The target is a PKD domain-containing protein from Actinomycetes.

Target sequence: MIWRQTLVGGEVVDPWESVGVTCYSDVAPGARPTLSMADIVQAFKRTPWSKPQVSSQPAGNTTLVNLTTFYKVDWTADGFAPGEVDTSTLLGIRVSIRPRLVGFTYTFGDGSSIGPTTSTGGVYPDGDITHVYREPGSFPVRVNTTFGADFSLDGTEWNPIPATVTVPGPATDVTVREARGVLVSR

Starting binder sequence: MEDEDKFILEIFDGDKVYYFVAKRDKDSDSLKIVEASPEPDKISTDVIEQALFEFVELYAALR

Computed backbone of the complex, before any changes:
């Protein structure tokens, strides 16, 4: 016997609503398509989620060798950010998917990284996402965002999707210049 | 910085060197730039201010 989501009078009445993958696909030829958790997971993975950019301090994407550089997440308007609902039709059924932030990994372009972390970073002097470059150069800095999600078939009741997706962010090129400090006593 | 000491920050951009001379302002207990190389707008003020505070604090700890 194959488990399916069943609609009676427009209501969802099957038990798969309570568990992720307790349903299995109907393999009988000519059977009506059924919405499975696997279909919802694939829709979640295909959604164009927001790809936050990192911004740096000192401003202007320029820092110095041995200077503490601060990073923070900048959410852009493009894509679906945490809490923004994507509604589509899967196999004739309206499905709403709402992203949830799981965390970030910052990569600093020199092989180093910070994460996973839920910190969105900050600015001088108290920001917690920092890096010190030891050589001059140009380094692509990114924040990679991991999303979970919830789904709804009616727009009001939300259930977790048992999957995550990690979305790489765009590079911000940070220029690191050599600098020297000298104290002159008189 | 405890007295009339000068701190000189040099920043290299290829073969060009930008410099900034700072002294501690006794009234505000902050560093003030008293001399700078030509075209100082090529280096952002945020970079200069943060570098002065971090590098001067490092040198003070080593004294």
């Amino acid at each position: 016997m194959i488990w399916r989501q069943t609609l009676v009078g427009g209501e969802v009445v099957d038990p798969w609503e309570s568990v992720g993958v307790t349903c299995y696909s109907d393999v009988a030829p000519g059977a009506r398509p059924t919405l499975s958790m696997a279909d919802i997971v694939q829709a979640f993975k295909r959604t164009p989620w927001s790809k936050p950019q990192v911004s740096s301090q000192p401003a202007g994407n320029t820092t110095l060798v041995n200077l503490t550089t601060f990073y923070k997440v900048d959410w852009t308007a493009d894509g679906f950010a945490p809490g923004e609902v994507d509604t589509s039709t899967l196999l004739g059924i309206r499905v709403s998917i709402r992203p949830r932030l799981v965390g970030f990994t910052y990569t600093f372009g020199d092989g180093s990284s910070i994460g996973p972390t839920t910190s969105t970073g900050g600015v001088y002097p108290d920001g917690d996402i920092t890096h010190v470059y030891r050589e001059p150069g140009s380094f692509p800095v990114r924040v990679n965002t991991t999303f979970g999600a919830d789904f709804s078939l009616d727009g009001t009741e939300w259930n977790p999707i048992p999957a995550t997706v990690t979305v790489p962010g765009p590079a911000t090129d940070v220029t690191v210049r050599e600098a020297r400090g000298v104290l002159v006593s008189r | 910085m405890e007295d009339e000491d000068k701190f000189i920050l040099e920043i290299f951009d290829g073969d060009k060197v930008y410099y900034f001379v700072a002294k501690r302002d006794k009234d505000s207990d902050s560093l003030k730039i008293v001399e700078a190389s030509p075209e100082p707008d090529k280096i952002s003020t945020d970079v200069i201010e943060q570098a002065l505070f971090e590098f001067v604090e490092l040198y003070a700890a080593l004294r």

All structures and outcomes here come from computation, not experiment.

## Trial 1: Phe12Glu

Problem: Does Phe12Glu, in the binder's first strand, affect binding?

Solution: It seems to: predicted binding weakens sharply. Phe12 makes a backbone hydrogen bond with target Glu178 and rests against Glu178, Ala179 and Arg180. With glutamate, the binder cannot be placed reliably. Losing the ring and bringing a negative charge near target Glu178 probably both hurt. The starting sequence remains the working design.

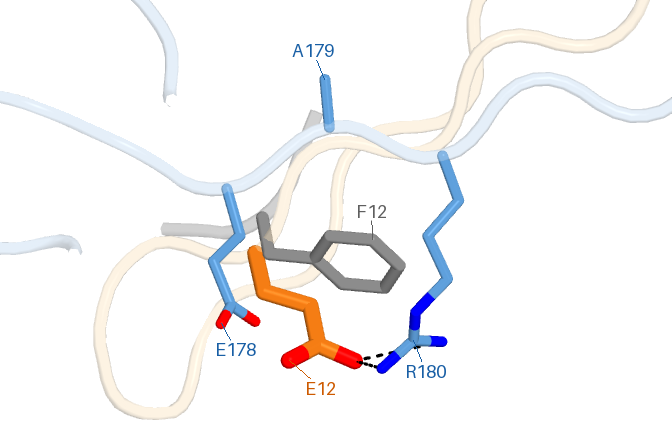
Phe12Glu is shown with the old side chain in gray, the new one in orange, and target Glu178, Ala179 and Arg180 in blue. These views use one predicted model apiece and draw its polar contacts as dashes; the discussion ignores those that don't recur across predictions.

## Trial 2: Leu9Gln

Problem: Is Leu9Gln, in the same strand, going to make binding worse?

Solution: Yes, far worse in the prediction, and it is discarded. Leu9 only grazes target Ala179 and Arg180, yet glutamine leaves no dependable model of the complex. Such light contacts do not explain the loss; leucine may support the strand's own packing.

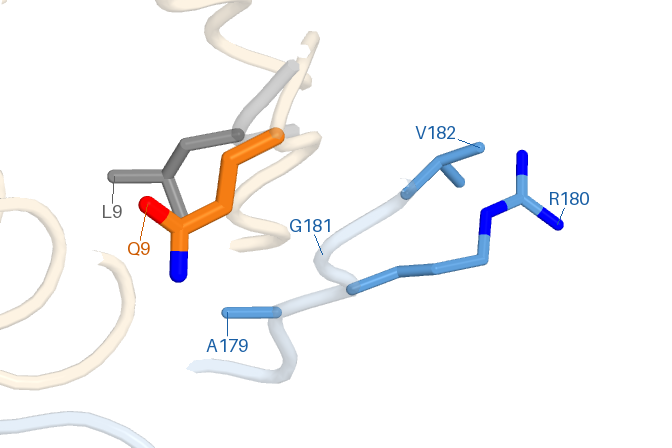
Leu9Gln is overlaid on the earlier pose, beside target Ala179 through Val182.

## Trial 3: Glu57Gln

Problem: What is the predicted binding consequence of Glu57Gln, in the binder's helix?

Solution: Improvement. Neither residue holds a steady target contact here. Elsewhere, binder Phe55 gains contact with target Asn66, and binder Asp5 loses its hydrogen bond to target Ser185. These changes offer no clear explanation. Gln57 enters the working design.

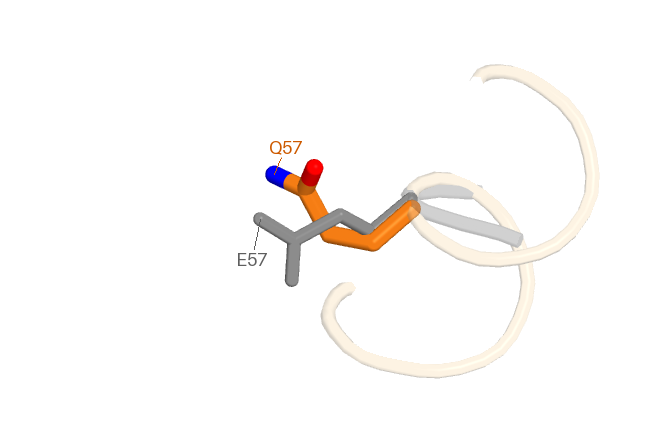
Glu57Gln is shown with no target residue near enough to draw.

## Trial 4: Met1Leu

Problem: Does Met1Leu, in the binder's opening loop, affect binding?

Solution: It doesn't appear to: predicted binding is about the same. Both hydrophobic side chains lie against target Leu183, which suggests that they do the same job. The hydrogen bond from binder Asp5 to target Ser185 returns without evident benefit. Met1 stays.

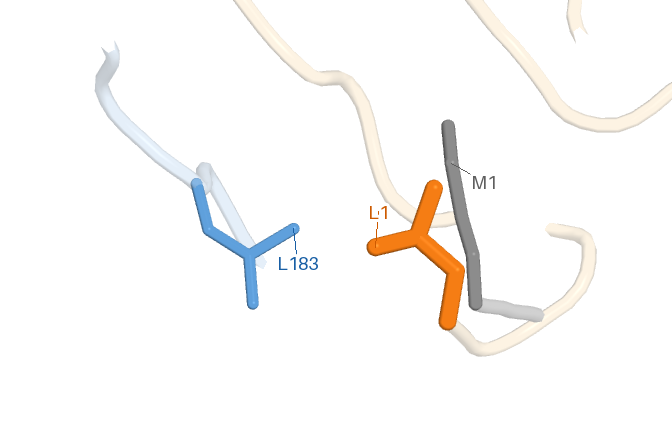
Met1Leu is shown beside target Leu183.

## Trial 5: Phe53Trp

Problem: Will the helix variant Phe53Trp bind the target worse?

Solution: Yes, it is predicted to. Phe53 sits against target Tyr124, whereas tryptophan finds no lasting contact, perhaps because its larger ring fits poorly. Binder Ile43 gains contacts with target Thr62 and Arg177, but binder Phe7 loses those with target Gly181 and Val182. Phe53 is retained.

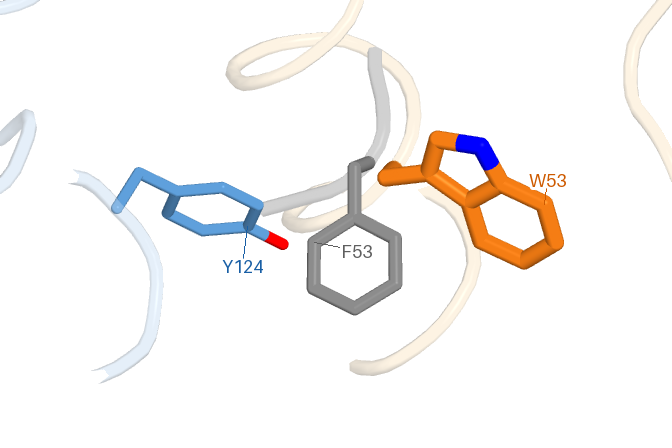
Phe53Trp is shown with target Tyr124.

## Trial 6: Asp46His

Problem: Which word describes the expected effect on binding of Asp46His, also in the helix?

Solution: Decline, and a large one. Asp46 touches target Pro58, while histidine only brushes target Ala59 and Gly60, and the binder shifts position. A bulky ring without the negative charge may be a poor match for this spot. The substitution is dropped.

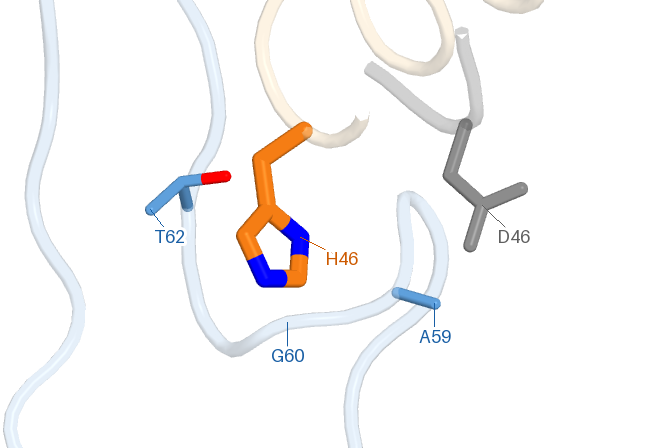
Asp46His appears near target Ala59, Gly60 and Thr62, with the old binder overlaid on the new pose.

## Trial 7: Glu49Asn

Problem: Does the helix substitution Glu49Asn change how the binder binds?

Solution: It seems to: predicted binding improves. Glu49 has no steady partner, but the shorter, neutral asparagine meets target Ala59 and hydrogen-bonds to its backbone. The binder also shifts, and its Asp46 gains contact with target Thr62 and a salt bridge to target Arg177. The benefit may come from the local fit, the new placement or both. Asn49 joins Gln57 in the working design.

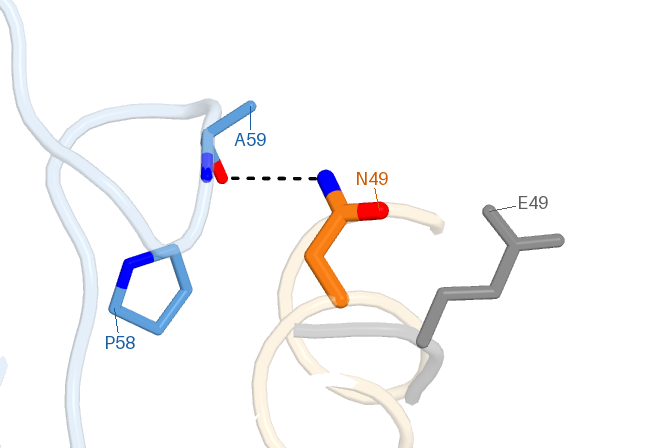
Glu49Asn appears near target Pro58 and Ala59, with the old binder overlaid on the new pose.

## Trial 8: Val56Ala

Problem: Is Val56Ala, farther along the helix, going to weaken binding?

Solution: Yes, greatly, according to the prediction. Both residues touch target Tyr124, but alanine offers its ring less hydrophobic surface. Binder Asn49 also loses its hydrogen bond to target Ala59, and binder Val47 and Gln50 no longer lie against target Arg177. Valine probably helps seat the whole helix, and it stays.

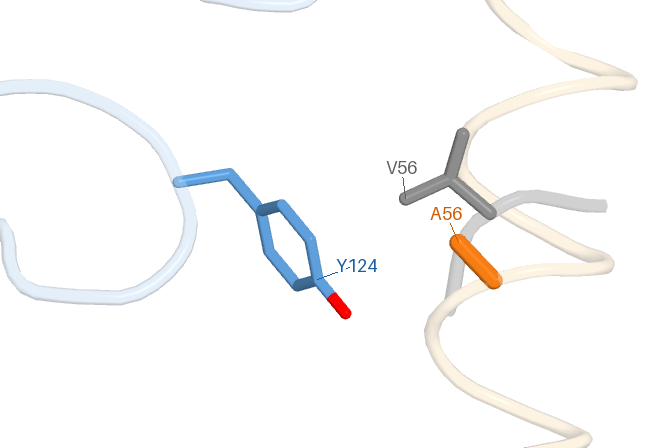
Val56Ala is shown beside target Tyr124.

## Trial 9: Glu54Asp

Problem: What does the helix substitution Glu54Asp mean for predicted binding?

Solution: Decline, a steep one. Glu54 leans on target Leu64, and with aspartate no trustworthy bound arrangement emerges. Since the charge is unchanged, the extra methylene group of glutamate probably supplies necessary reach or packing. Glu54 is kept.

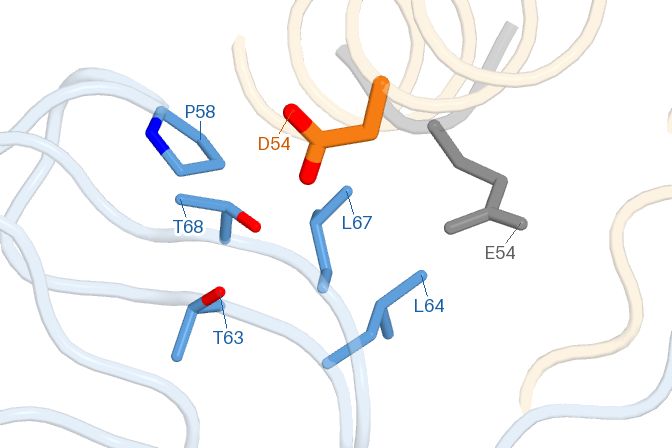
Glu54Asp is overlaid on the earlier pose, among target Pro58, Thr63, Leu64, Leu67 and Thr68.

## Trial 10: Asp46Glu

Problem: Does Asp46Glu, in the helix, affect binding?

Solution: Apparently so: modelled binding weakens. Glutamate preserves both the contact with target Thr62 and the salt bridge to target Arg177. However, binder Asn49 and Gln50 lose their hydrogen bonds to the target backbone at Ala59 and Thr63, respectively. Accommodating the longer side chain may disturb its neighbours. Asp46 remains.

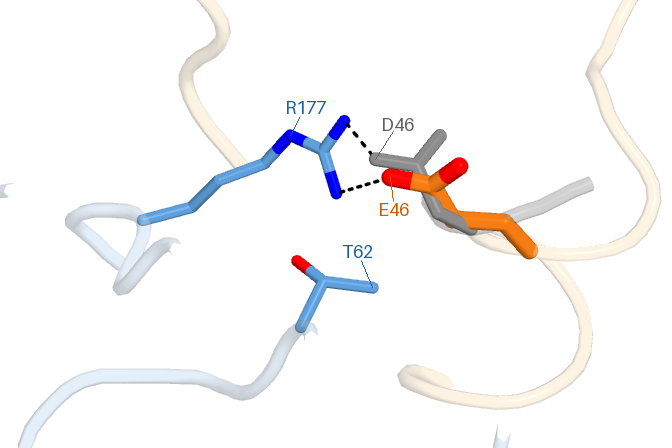
Asp46Glu is shown with target Thr62 and Arg177.

## Trial 11: Phe53Gln

Problem: Is the helix variant Phe53Gln going to bind worse?

Solution: Yes, predicted binding is far worse. In the working design, Phe53 now nestles among target Gln57, Pro58, Leu67, Phe70 and Tyr124. Glutamine merely skims target Tyr124. Together with the tryptophan result, this suggests a largely hydrophobic patch suited to a phenyl ring. Phe53 stays.

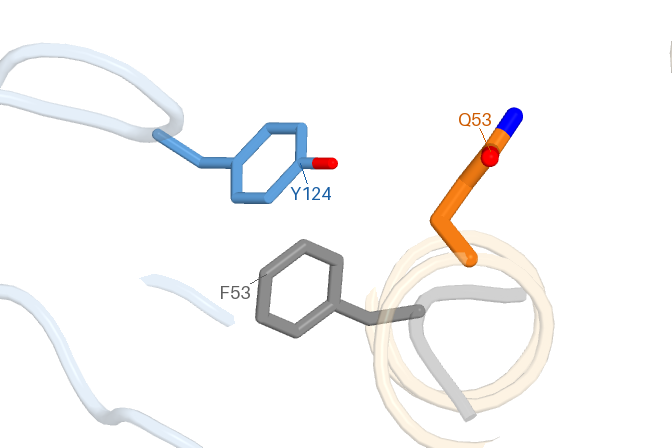
Phe53Gln appears near target Tyr124, with the old binder overlaid on the new pose.

## Trial 12: Gln50Ala

Problem: What verdict sums up the computed effect on binding of Gln50Ala, in the helix?

Solution: Improvement. Gln50 touches target Thr62, Thr63, Leu64 and Arg177, hydrogen-bonding to Thr62, Arg177 and the backbone of Thr63. Alanine keeps only the packing against Thr62 and Leu64. Binder Asp46 also gives up target Thr62 and its salt bridge to Arg177, touching Gly60 instead. A small, helix-favoring residue may fit more easily here and avoid the cost of burying a polar group. Ala50 is carried forward.

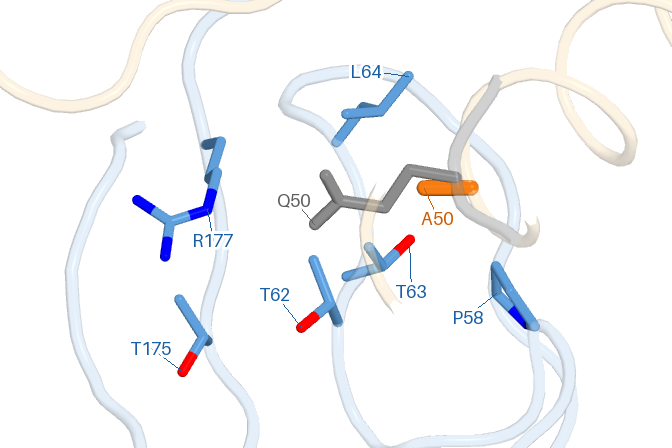
Gln50Ala is shown among target Pro58, Thr62, Thr63, Leu64, Thr175 and Arg177.

## Trial 13: Leu9Tyr

Problem: Does Leu9Tyr, in the binder's first strand, alter binding?

Solution: It seems to: predicted binding falls greatly. Leucine scarcely reaches target Ala179, Arg180 and Gly181, while tyrosine presses against Ala179 and Gly181. The added contact does not explain the decline. As glutamine also fares badly, leucine's size and nonpolar character may both matter. Leu9 is retained.

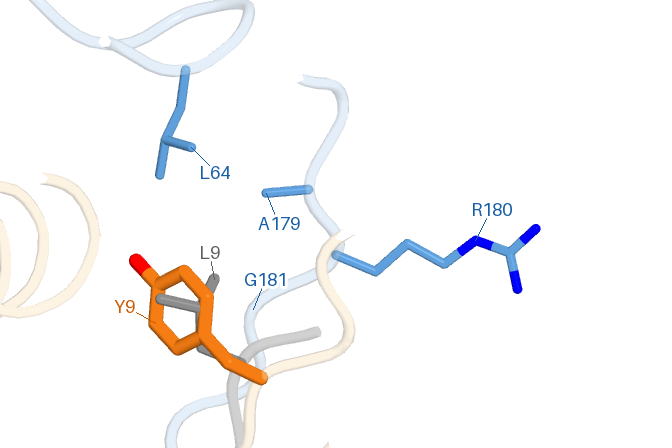
Leu9Tyr is shown with target Leu64, Ala179, Arg180 and Gly181.

## Trial 14: Glu2Asn

Problem: Will Glu2Asn, in the binder's opening loop, make binding worse?

Solution: No, the two designs are expected to bind about equally. Glu2 has only a glancing contact with target Arg186, and asparagine has no consistent partner, so there is probably little to lose. The working design keeps Glu2.

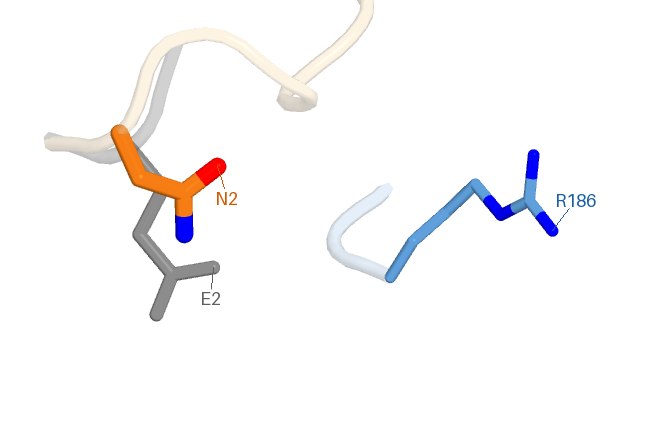
Glu2Asn is shown near target Arg186.

## Trial 15: Asn49Ile

Problem: What is the predicted binding consequence of Asn49Ile, in the helix?

Solution: Decline. Isoleucine trades the hydrogen bond to the backbone of target Ala59 for contact with target Pro58. Its shape, branched close to the backbone, may sit awkwardly against this target loop. Asn49 stays.

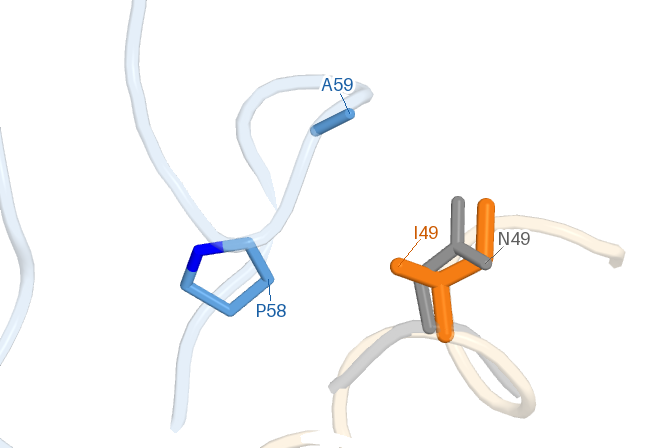
Asn49Ile is shown beside target Pro58 and Ala59.

## Trial 16: Asn49Leu

Problem: Does Asn49Leu, at the same position, affect binding?

Solution: It doesn't appear to: computed binding is roughly unchanged. Leucine's side chain cannot hydrogen-bond to target Ala59 but rests against it instead. The bond therefore seems replaceable, provided that contact with Ala59 continues. Asn49 is kept.

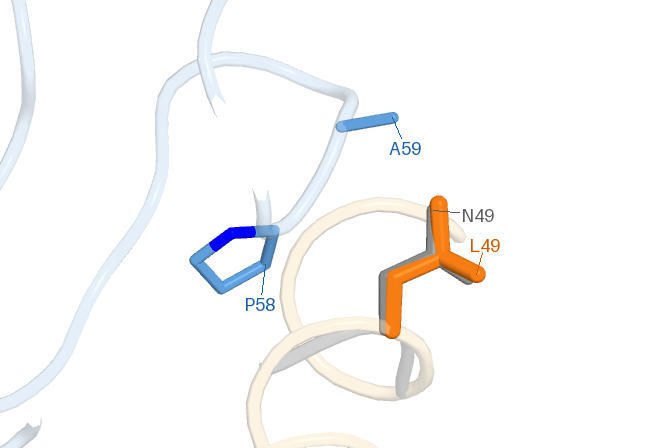
Asn49Leu is shown beside target Pro58 and Ala59.

## What this target wants

The best design carries Glu49Asn, Gln50Ala and Glu57Gln. It is predicted to bind far better than the start, with a confidently modelled interface.

Final binder sequence: MEDEDKFILEIFDGDKVYYFVAKRDKDSDSLKIVEASPEPDKISTDVINAALFEFVQLYAALR

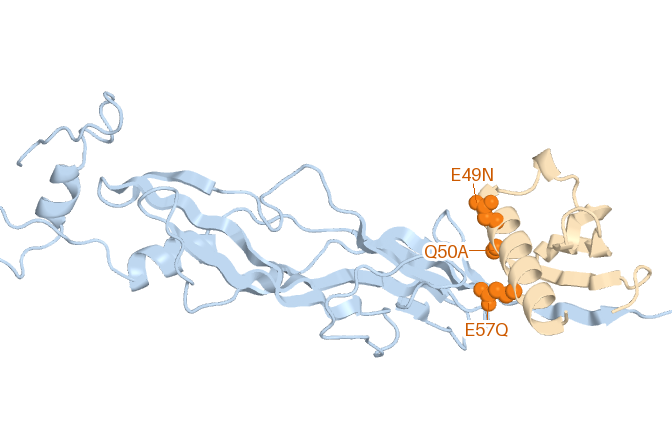
The final complex shows the target in pale blue and the binder in pale orange, with the substituted side chains as orange spheres.

The predictions favor a binder strand whose Lys6, Ile8, Glu10 and Phe12 pair, backbone to backbone, with target Val184, Val182, Arg180 and Glu178. Binder Glu10 and Asp13 add salt bridges to target Arg180 and Arg177, though neither is varied here. Along this strand, phenylalanine is strongly preferred to glutamate at position 12, and leucine to glutamine or tyrosine at 9.

On the binder's helix, they favor phenylalanine at 53 and valine at 56 against target Tyr124, with small alanine at 50 and long glutamate at 54 against target Leu64. Position 46 does best with short aspartate, and 49 with asparagine or leucine meeting target Ala59. Neutral glutamine suits 57, which in the final model touches target Leu67 and Tyr124 and hydrogen-bonds to the backbone of Thr68.

The binder's first two positions tolerate the substitutions tried. Elsewhere, the predictions argue against trimming the hydrophobic side chains at 53 and 56, adding bulk at 9, 46 or 53, and treating aspartate and glutamate as interchangeable.